# A minibinder on the helix and strand face of an extradiol dioxygenase

The surface this binder covers combines a helix near the target's N terminus, a neighbouring strand with backbone available for pairing, and a hydrophobic patch between them, bordered by charged side chains. The target is a bacterial protein containing an extradiol ring-cleavage dioxygenase class III subunit B domain, and the binder has 76 residues. All structures and changes in binding described here come from computation, not experiment.

Target sequence: MPGPPLTPLSRVWQFGEALRKACDEEAEKIAIVGTGGISHWPATPDSGKINEAWDRSFLDQLMQQDKDKLLSYIDEEVYAQAGQGGFEIRTLIAAAAAAKGKGDLQFYTAELPIFAVGCTVARFDISV

Starting binder: QDLLALIKEALKDNNMRVIIGPGEPGQKPSAAENIFYSLDKNKKKYKRFLKRLVKKIKKADPSFSEKEIKKYLGIN

A model of the two together, with the target as the first chain:
Amino acid sequence: MPGPPLTPLSRVWQFGEALRKACDEEAEKIAIVGTGGISHWPATPDSGKINEAWDRSFLDQLMQQDKDKLLSYIDEEVYAQAGQGGFEIRTLIAAAAAAKGKGDLQFYTAELPIFAVGCTVARFDISV
Amino acid sequence: QDLLALIKEALKDNNMRVIIGPGEPGQKPSAAENIFYSLDKNKKKYKRFLKRLVKKIKKADPSFSEKEIKKYLGIN
């Protein structure tokens, strides 16, 4: 696959941890926001496709801070099940690593066609 | 419930935001990233904050270069 090398998921987790340490040293009130999508197939004939079952399984692991499962995803399987857009779960994994606490899924829908991707909002416990 | 309203409520008490973007070269910001960028009006203060944060991240884990950190934070 041409383009920049995908960051290994273990390094994504490391980044989240480093980001949290840096933010804890700031006096500012900081929100850490992962903005990537879940399953989607941008700029292909499959654009608009969403794998809701895959999305919900991933979100459950993310909410539970299940590091072992989150770091076990294989890029070829993510590509097959969630599309090239599925690699964007890296931003969500980094945010979870920075938060340290469990997530609380506020909203998920696969039915908003203007985004062509499952839409989700979650908040994580940062008190730990 | 309105997605934008949820985002505004989650961010109402925060002074700064750190946005973790996909960081792919040549990619345009996602619709979600554009929503977050539209909520921050003080670009000079934000840029100084990000510049400071990049250095603190590198200090926290020197295995990351500043170029790599900037990529993950969506700043070029």

Initially, binder Met16, Val18 and Ile20 pair with the target strand from Lys29 to Thr35. The binder's third and fourth helices cover target Phe15, Leu19 and Ala22, with salt bridges to Glu26 and Arg11 on either side. Each mutant is made from, and compared with, the best design so far, the incumbent.

## The paired strand and the second helix

Arg17→Ala, in the binder's strand, leaves predicted binding about the same. The arginine only grazes target Ala31, as does the alanine, so its length and charge appear to contribute little. Binder Phe36 loses its packing on target Val33 and Thr35 without evident cost. The starting design remains the incumbent.

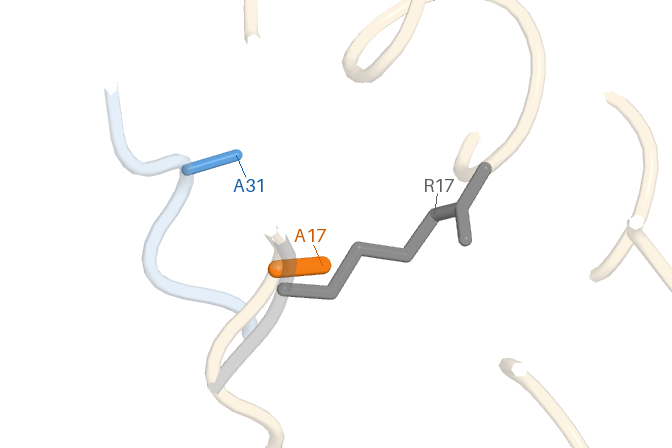
Arg17→Ala near target Ala31, with the old side chain gray, the new one orange and target residues blue. These views use one predicted model apiece and draw its polar contacts as dashes; the text follows the consensus of the predictions, so the two can differ.

With Ala32→Leu, in the second helix, the binder is predicted to bind much as before. Alanine has no lasting target contact, and leucine just reaches target Val33. The binder shifts, gaining a backbone hydrogen bond from its Ile19 to target Ile32 while its Asn15 loses those to Glu28 and Lys29. These changes may offset each other, and the mutation is not kept.

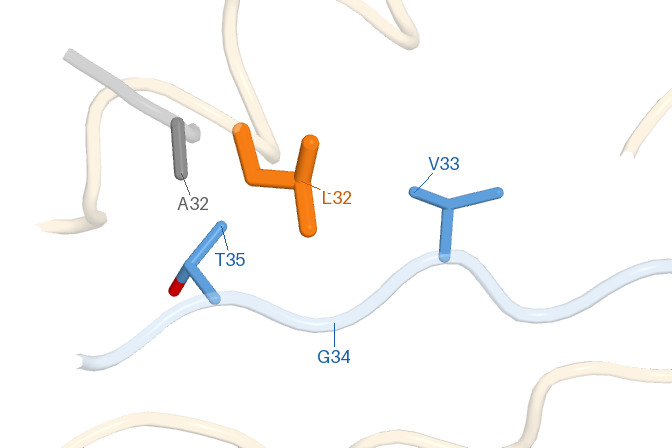
Ala32→Leu beside target Val33, Gly34 and Thr35.

The strand mutation Ile20→Val also makes no appreciable difference to predicted binding. Isoleucine nestles among target Leu19, Ile32, Thr91, Ala94 and Ala95. The shorter valine retains Thr91 and the backbone pairing with Val33, but loses the hydrogen bonds to Thr35. The contacts do not explain why this costs so little. Isoleucine stays.

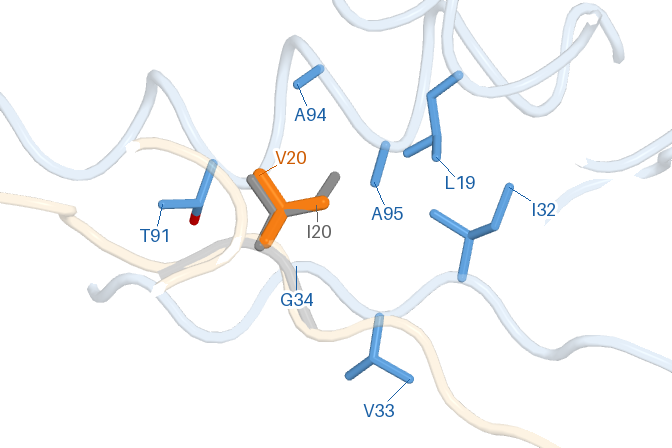
Ile20→Val among target Leu19, Ile32, Val33, Gly34, Thr91, Ala94 and Ala95.

Combining Ile19→Leu in the strand with Ala32→Leu gives a mutant predicted to bind on a par with the incumbent. The binder moves, and its residue 19 trades packing on target Thr35 for Val33 and Arg123, pairing its backbone with Ile32 and Gly34. Binder Leu32 finds no partner, and Asn15 again loses its hydrogen bonds. This looks like an alternative fit with no advantage, and neither mutation is retained.

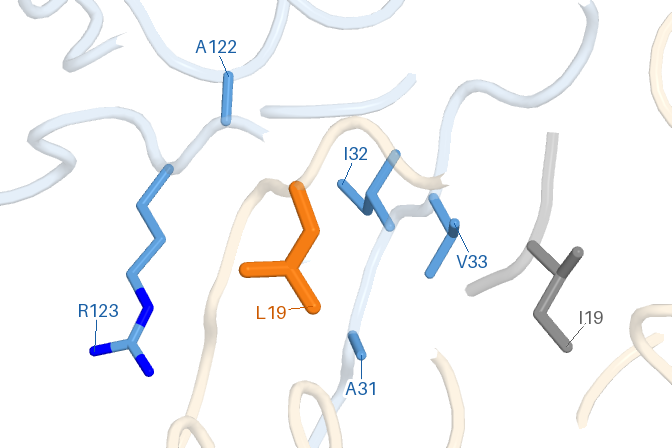
Ile19→Leu near target Ala31, Ile32, Val33, Ala122 and Arg123, with the old binder overlaid on the new pose.

## The fourth helix and the hydrophobic patches

The mutant carrying Pro25→Val, Phe36→Tyr, Tyr72→Leu and Leu73→Glu is predicted to bind worse and is dropped. Binder loop position 25 stays clear of the target, while position 36, in the second helix, loses Val33 and Thr35 as the binder shifts. In the fourth helix, Leu72 still lies against target Thr7 and Phe15 but cannot make tyrosine's hydrogen bond to Thr7. Glu73 hardly reaches the Phe15 ring that leucine covered. A charge beside that ring is plausibly unfavourable, though no mutation is isolated.

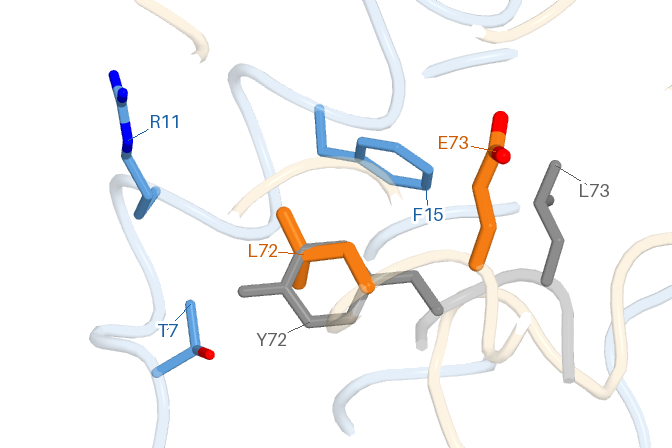
Tyr72→Leu and Leu73→Glu beside target Thr7, Arg11 and Phe15.

Predicted binding is essentially unchanged by Glu68→Asp, in the fourth helix. Glutamate forms a salt bridge with target Arg11, which the shorter aspartate fails to maintain. Water competes well for charges at an interface's edge, so this bridge may be worth little. The incumbent stands.

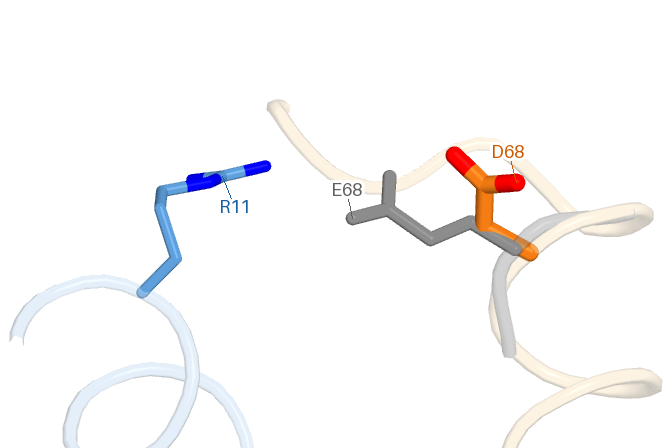
Glu68→Asp opposite target Arg11.

Gln1→Trp together with Ile20→Leu is predicted to bind better. At the binder's N terminus, glutamine only brushes target Phe107, whereas tryptophan lays its broad ring against it. In the strand, Leu20 keeps the backbone pairing and target Leu19, Ala94 and Ala95, giving up Ile32 and Thr91; binder Val18 picks up Ile32. Either aromatic packing or a better strand fit could be responsible. This mutant becomes the incumbent.

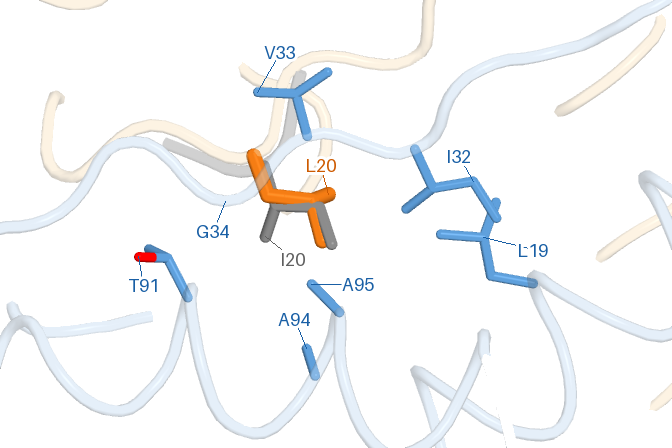
Ile20→Leu among target Leu19, Ile32, Val33, Gly34, Thr91, Ala94 and Ala95.

Glu68→Gln is predicted to bind about as well as this incumbent. The neutral amide loses the salt bridge to target Arg11, while binder Ser63 gains a hydrogen bond to that arginine. Together with the aspartate result, this suggests the bridge is dispensable. The mutation is not carried forward.

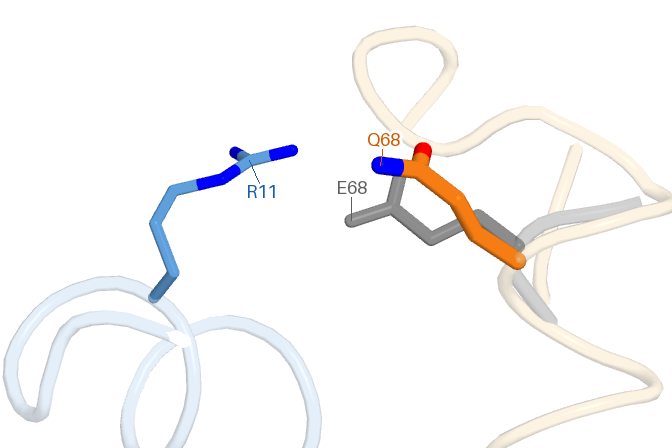
Glu68→Gln opposite target Arg11.

## Along the target helix

Predicted binding worsens with Leu20→Ile, Phe36→Asp, Lys56→Asn and Asp61→Thr, and the set is discarded. Binder Ile20 recovers target Ile32 and Thr91, but Asp36 abandons Val33 and Thr35. In the third helix, Asn56 keeps target Ala22 and loses the Glu26 salt bridge. In the following loop, Thr61 rests on target Gln14 and Ala18 without aspartate's hydrogen bond to Gln14. Any of these changes could contribute.

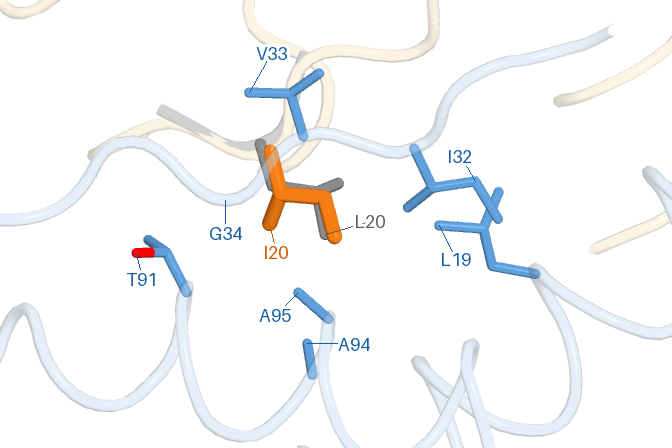
Leu20→Ile among target Leu19, Ile32, Val33, Gly34, Thr91, Ala94 and Ala95.

On its own, Lys56→Gln is predicted to bind worse. Lysine lays its hydrocarbon stem on target Ala22 and pairs its charge with Glu26. Glutamine instead contacts Ala18, Lys21 and Ala22 and hydrogen-bonds to Glu25, as the binder shifts and its Phe36 loses target Val33. The lysine's bridge probably helps hold the third helix in place, and it stays.

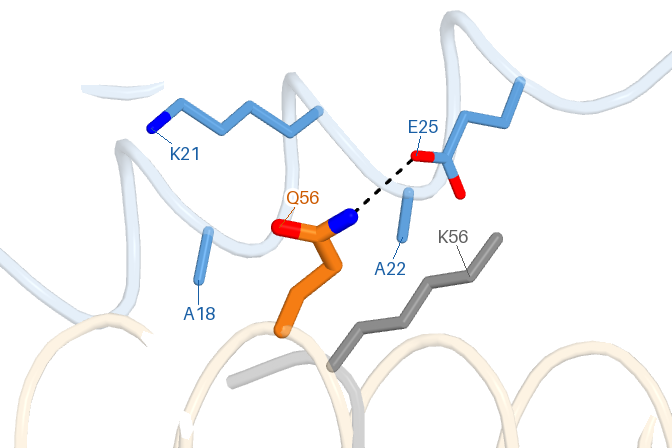
Lys56→Gln near target Ala18, Lys21, Ala22 and Glu25, with the old binder overlaid on the new pose.

Asn34→Asp with Tyr72→Arg leaves predicted binding roughly level. Binder position 34, in the second helix, contacts the target in neither form. Arg72 loses target Met1 but preserves the hydrogen bond to Thr7 and the packing on Phe15, so a long side chain with a polar tip can apparently stand in for tyrosine. The incumbent is unchanged.

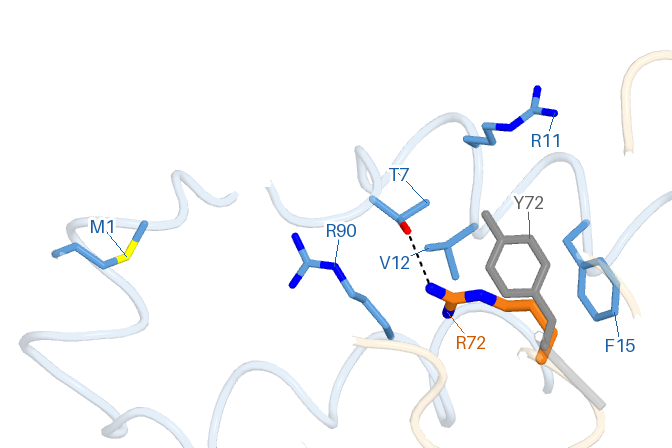
Tyr72→Arg with target Met1, Thr7, Arg11, Val12, Phe15 and Arg90.

## Around the strand pairing

A mutant with Met16→Phe, Gly23→Ala, Ala32→Leu and Leu39→Phe is predicted to bind better and becomes the incumbent. In the strand, Phe16 keeps methionine's packing on target Glu28 and backbone pairing with Lys29 and Ala31. Binder Leu32 now rests on target Thr35, which alanine only skimmed. Ala23 in the loop and Phe39 in the second helix remain off the target, but might steady the binder's fold. Since Leu32 alone did nothing for the starting design, it cannot simply take the credit.

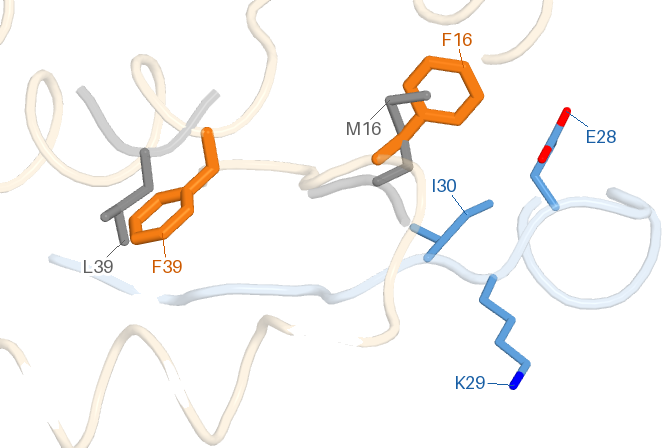
Met16→Phe and Leu39→Phe, with target Glu28, Lys29 and Ile30.

Glu33→Ala plus Glu68→Asn is predicted to bind worse and is not kept. In the second helix, binder residue 33 goes from brushing target Thr35 to brushing Leu19, Ile32 and Val33 as the binder repositions, and its Asn14 and Asn15 lose packing. Asn68 forfeits the bridge to target Arg11. Losing that bridge was tolerated earlier, so suspicion falls on Ala33 or the combination.

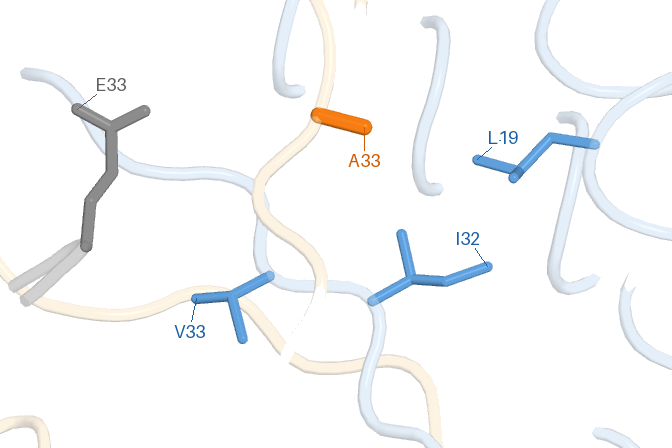
Glu33→Ala near target Leu19, Ile32 and Val33, with the old binder overlaid on the new pose.

Ile19→Val, in the strand, is predicted to bind better, making it the new incumbent. Both side chains make only glancing contact with target Val33 and Thr35, so the contacts offer no explanation. Valine keeps the β-branching that suits a strand, and its smaller size may let the binder settle more comfortably.

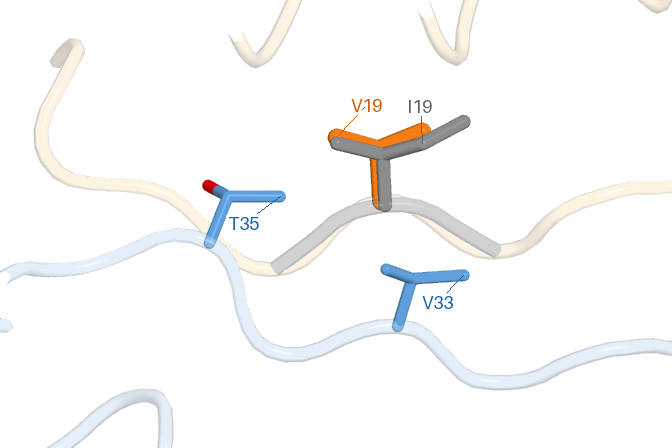
Ile19→Val beside target Val33 and Thr35.

With Val18→Gln, Lys56→Arg, Ala60→Leu and Tyr72→Arg, the binder is predicted to bind far worse, and the incumbent stays. No reliable placement emerges, so the new contacts are unknown. Binder Val18 had packed on target Leu19 and Ile32, an awkward place for a polar amide. Ala60, in the third helix, lay against target Ala18 and Lys21, where leucine may not fit. Arg56 keeps the charge that paired with target Glu26, and Arg72 was tolerated before, so Gln18 and Leu60 are likelier, though unproven, causes.

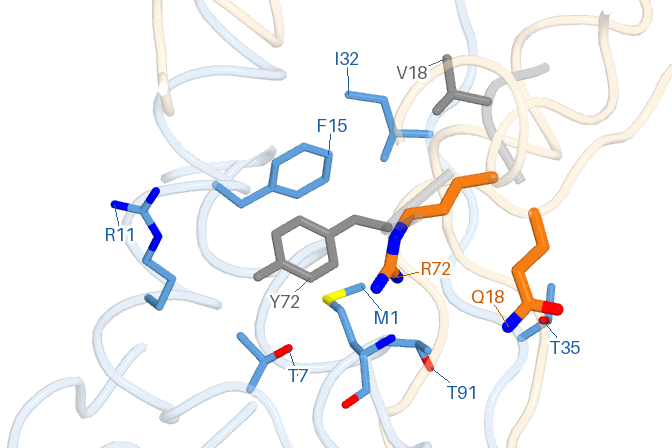
Val18→Gln and Tyr72→Arg with target Met1, Thr7, Arg11, Phe15, Ile32, Thr35 and Thr91, the mutant overlaid on the earlier pose.

## The first helix and the target's N terminus

Leu3→Lys, in the first helix, is predicted to bind far worse and is rejected. Leucine only grazes target Val121, and lysine only grazes Thr35, yet the binder shifts and its Asn15 loses backbone pairing with target Lys29. Such light direct contact hardly explains the size of the loss. Leucine may support the binder's own hydrophobic packing, which a charge would disturb.

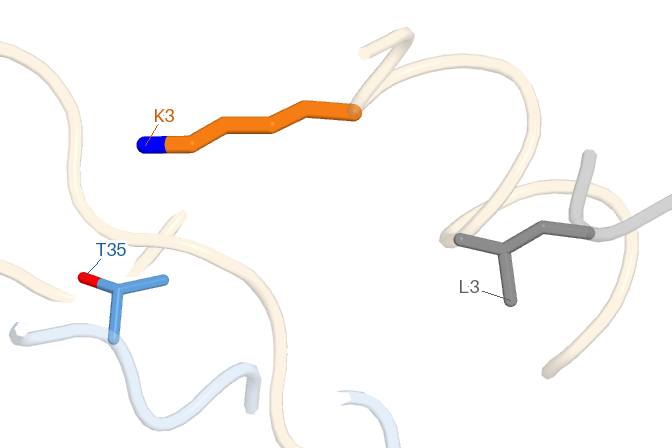
Leu3→Lys near target Thr35, with the old binder overlaid on the new pose.

The combination of Glu24→Ala, Leu32→Tyr, Glu33→Asp and Tyr72→Gln is predicted to bind far worse and is set aside. In the binder's loop, Ala24 cannot make glutamate's hydrogen bonds to the backbone of target Met1 and Gly3. Tyr32 loses target Thr35, which Asp33, like glutamate, merely skims. Gln72 keeps target Phe15 but loses Met1 and Thr7. A loosened hold on the target's N terminus is a plausible cause, though the mutations cannot be separated.

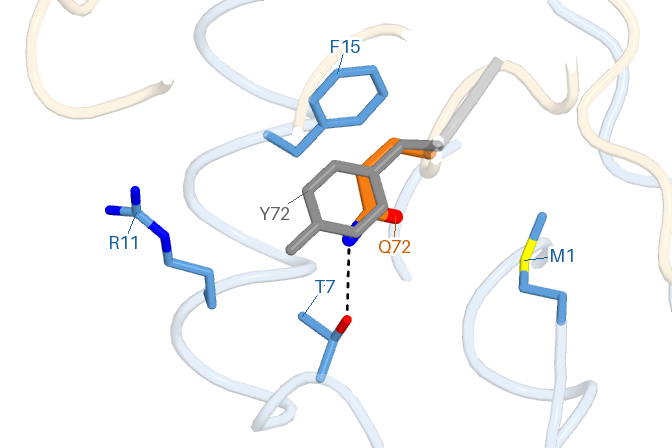
Tyr72→Gln with target Met1, Thr7, Arg11 and Phe15.

## The whole interface

The best design carries Gln1→Trp, Met16→Phe, Ile19→Val, Ile20→Leu, Gly23→Ala, Ala32→Leu and Leu39→Phe. It is predicted to bind far better than the starting binder, with a confidently modelled interface.

Final binder: WDLLALIKEALKDNNFRVVLGPAEPGQKPSALENIFYSFDKNKKKYKRFLKRLVKKIKKADPSFSEKEIKKYLGIN

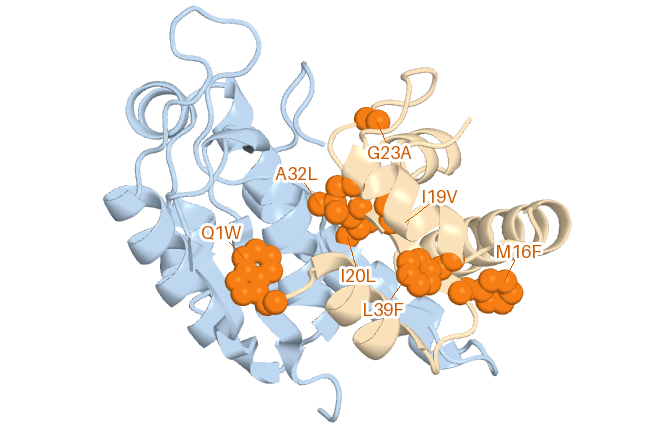
The final complex, with the target pale blue, the binder pale orange and side chains that differ from the start as orange spheres.

The predictions favor a binder strand that pairs with target Lys29, Ala31, Val33 and Thr35 through positions 16, 18 and 20. Aliphatic side chains at binder 18 and 20 cover target Leu19 and its neighbours, and valine is preferred to isoleucine at binder 19. Binder Leu53, Ile57, Phe64, Ile69 and Leu73 extend the nonpolar cover over target Phe15, Leu19 and Ala22, although none is tested alone. Trp1 on target Phe107 and Leu112, and Leu32 on Thr35, belong to favored combinations.

Among polar contacts, the predictions favor binder Lys56 against target Glu26 and, less certainly, a residue at 72 that both covers Phe15 and hydrogen-bonds to Thr7, along with Glu24 reaching the target's N-terminal backbone. The side chains of binder Arg17 and Glu68 appear to matter little. The clearest changes to avoid are lysine at binder position 3 and glutamine at 56. Polar or charged residues at 18, 36 and 73, and extra bulk at 60, are also suspect, though each appears only in a combination predicted to bind worse.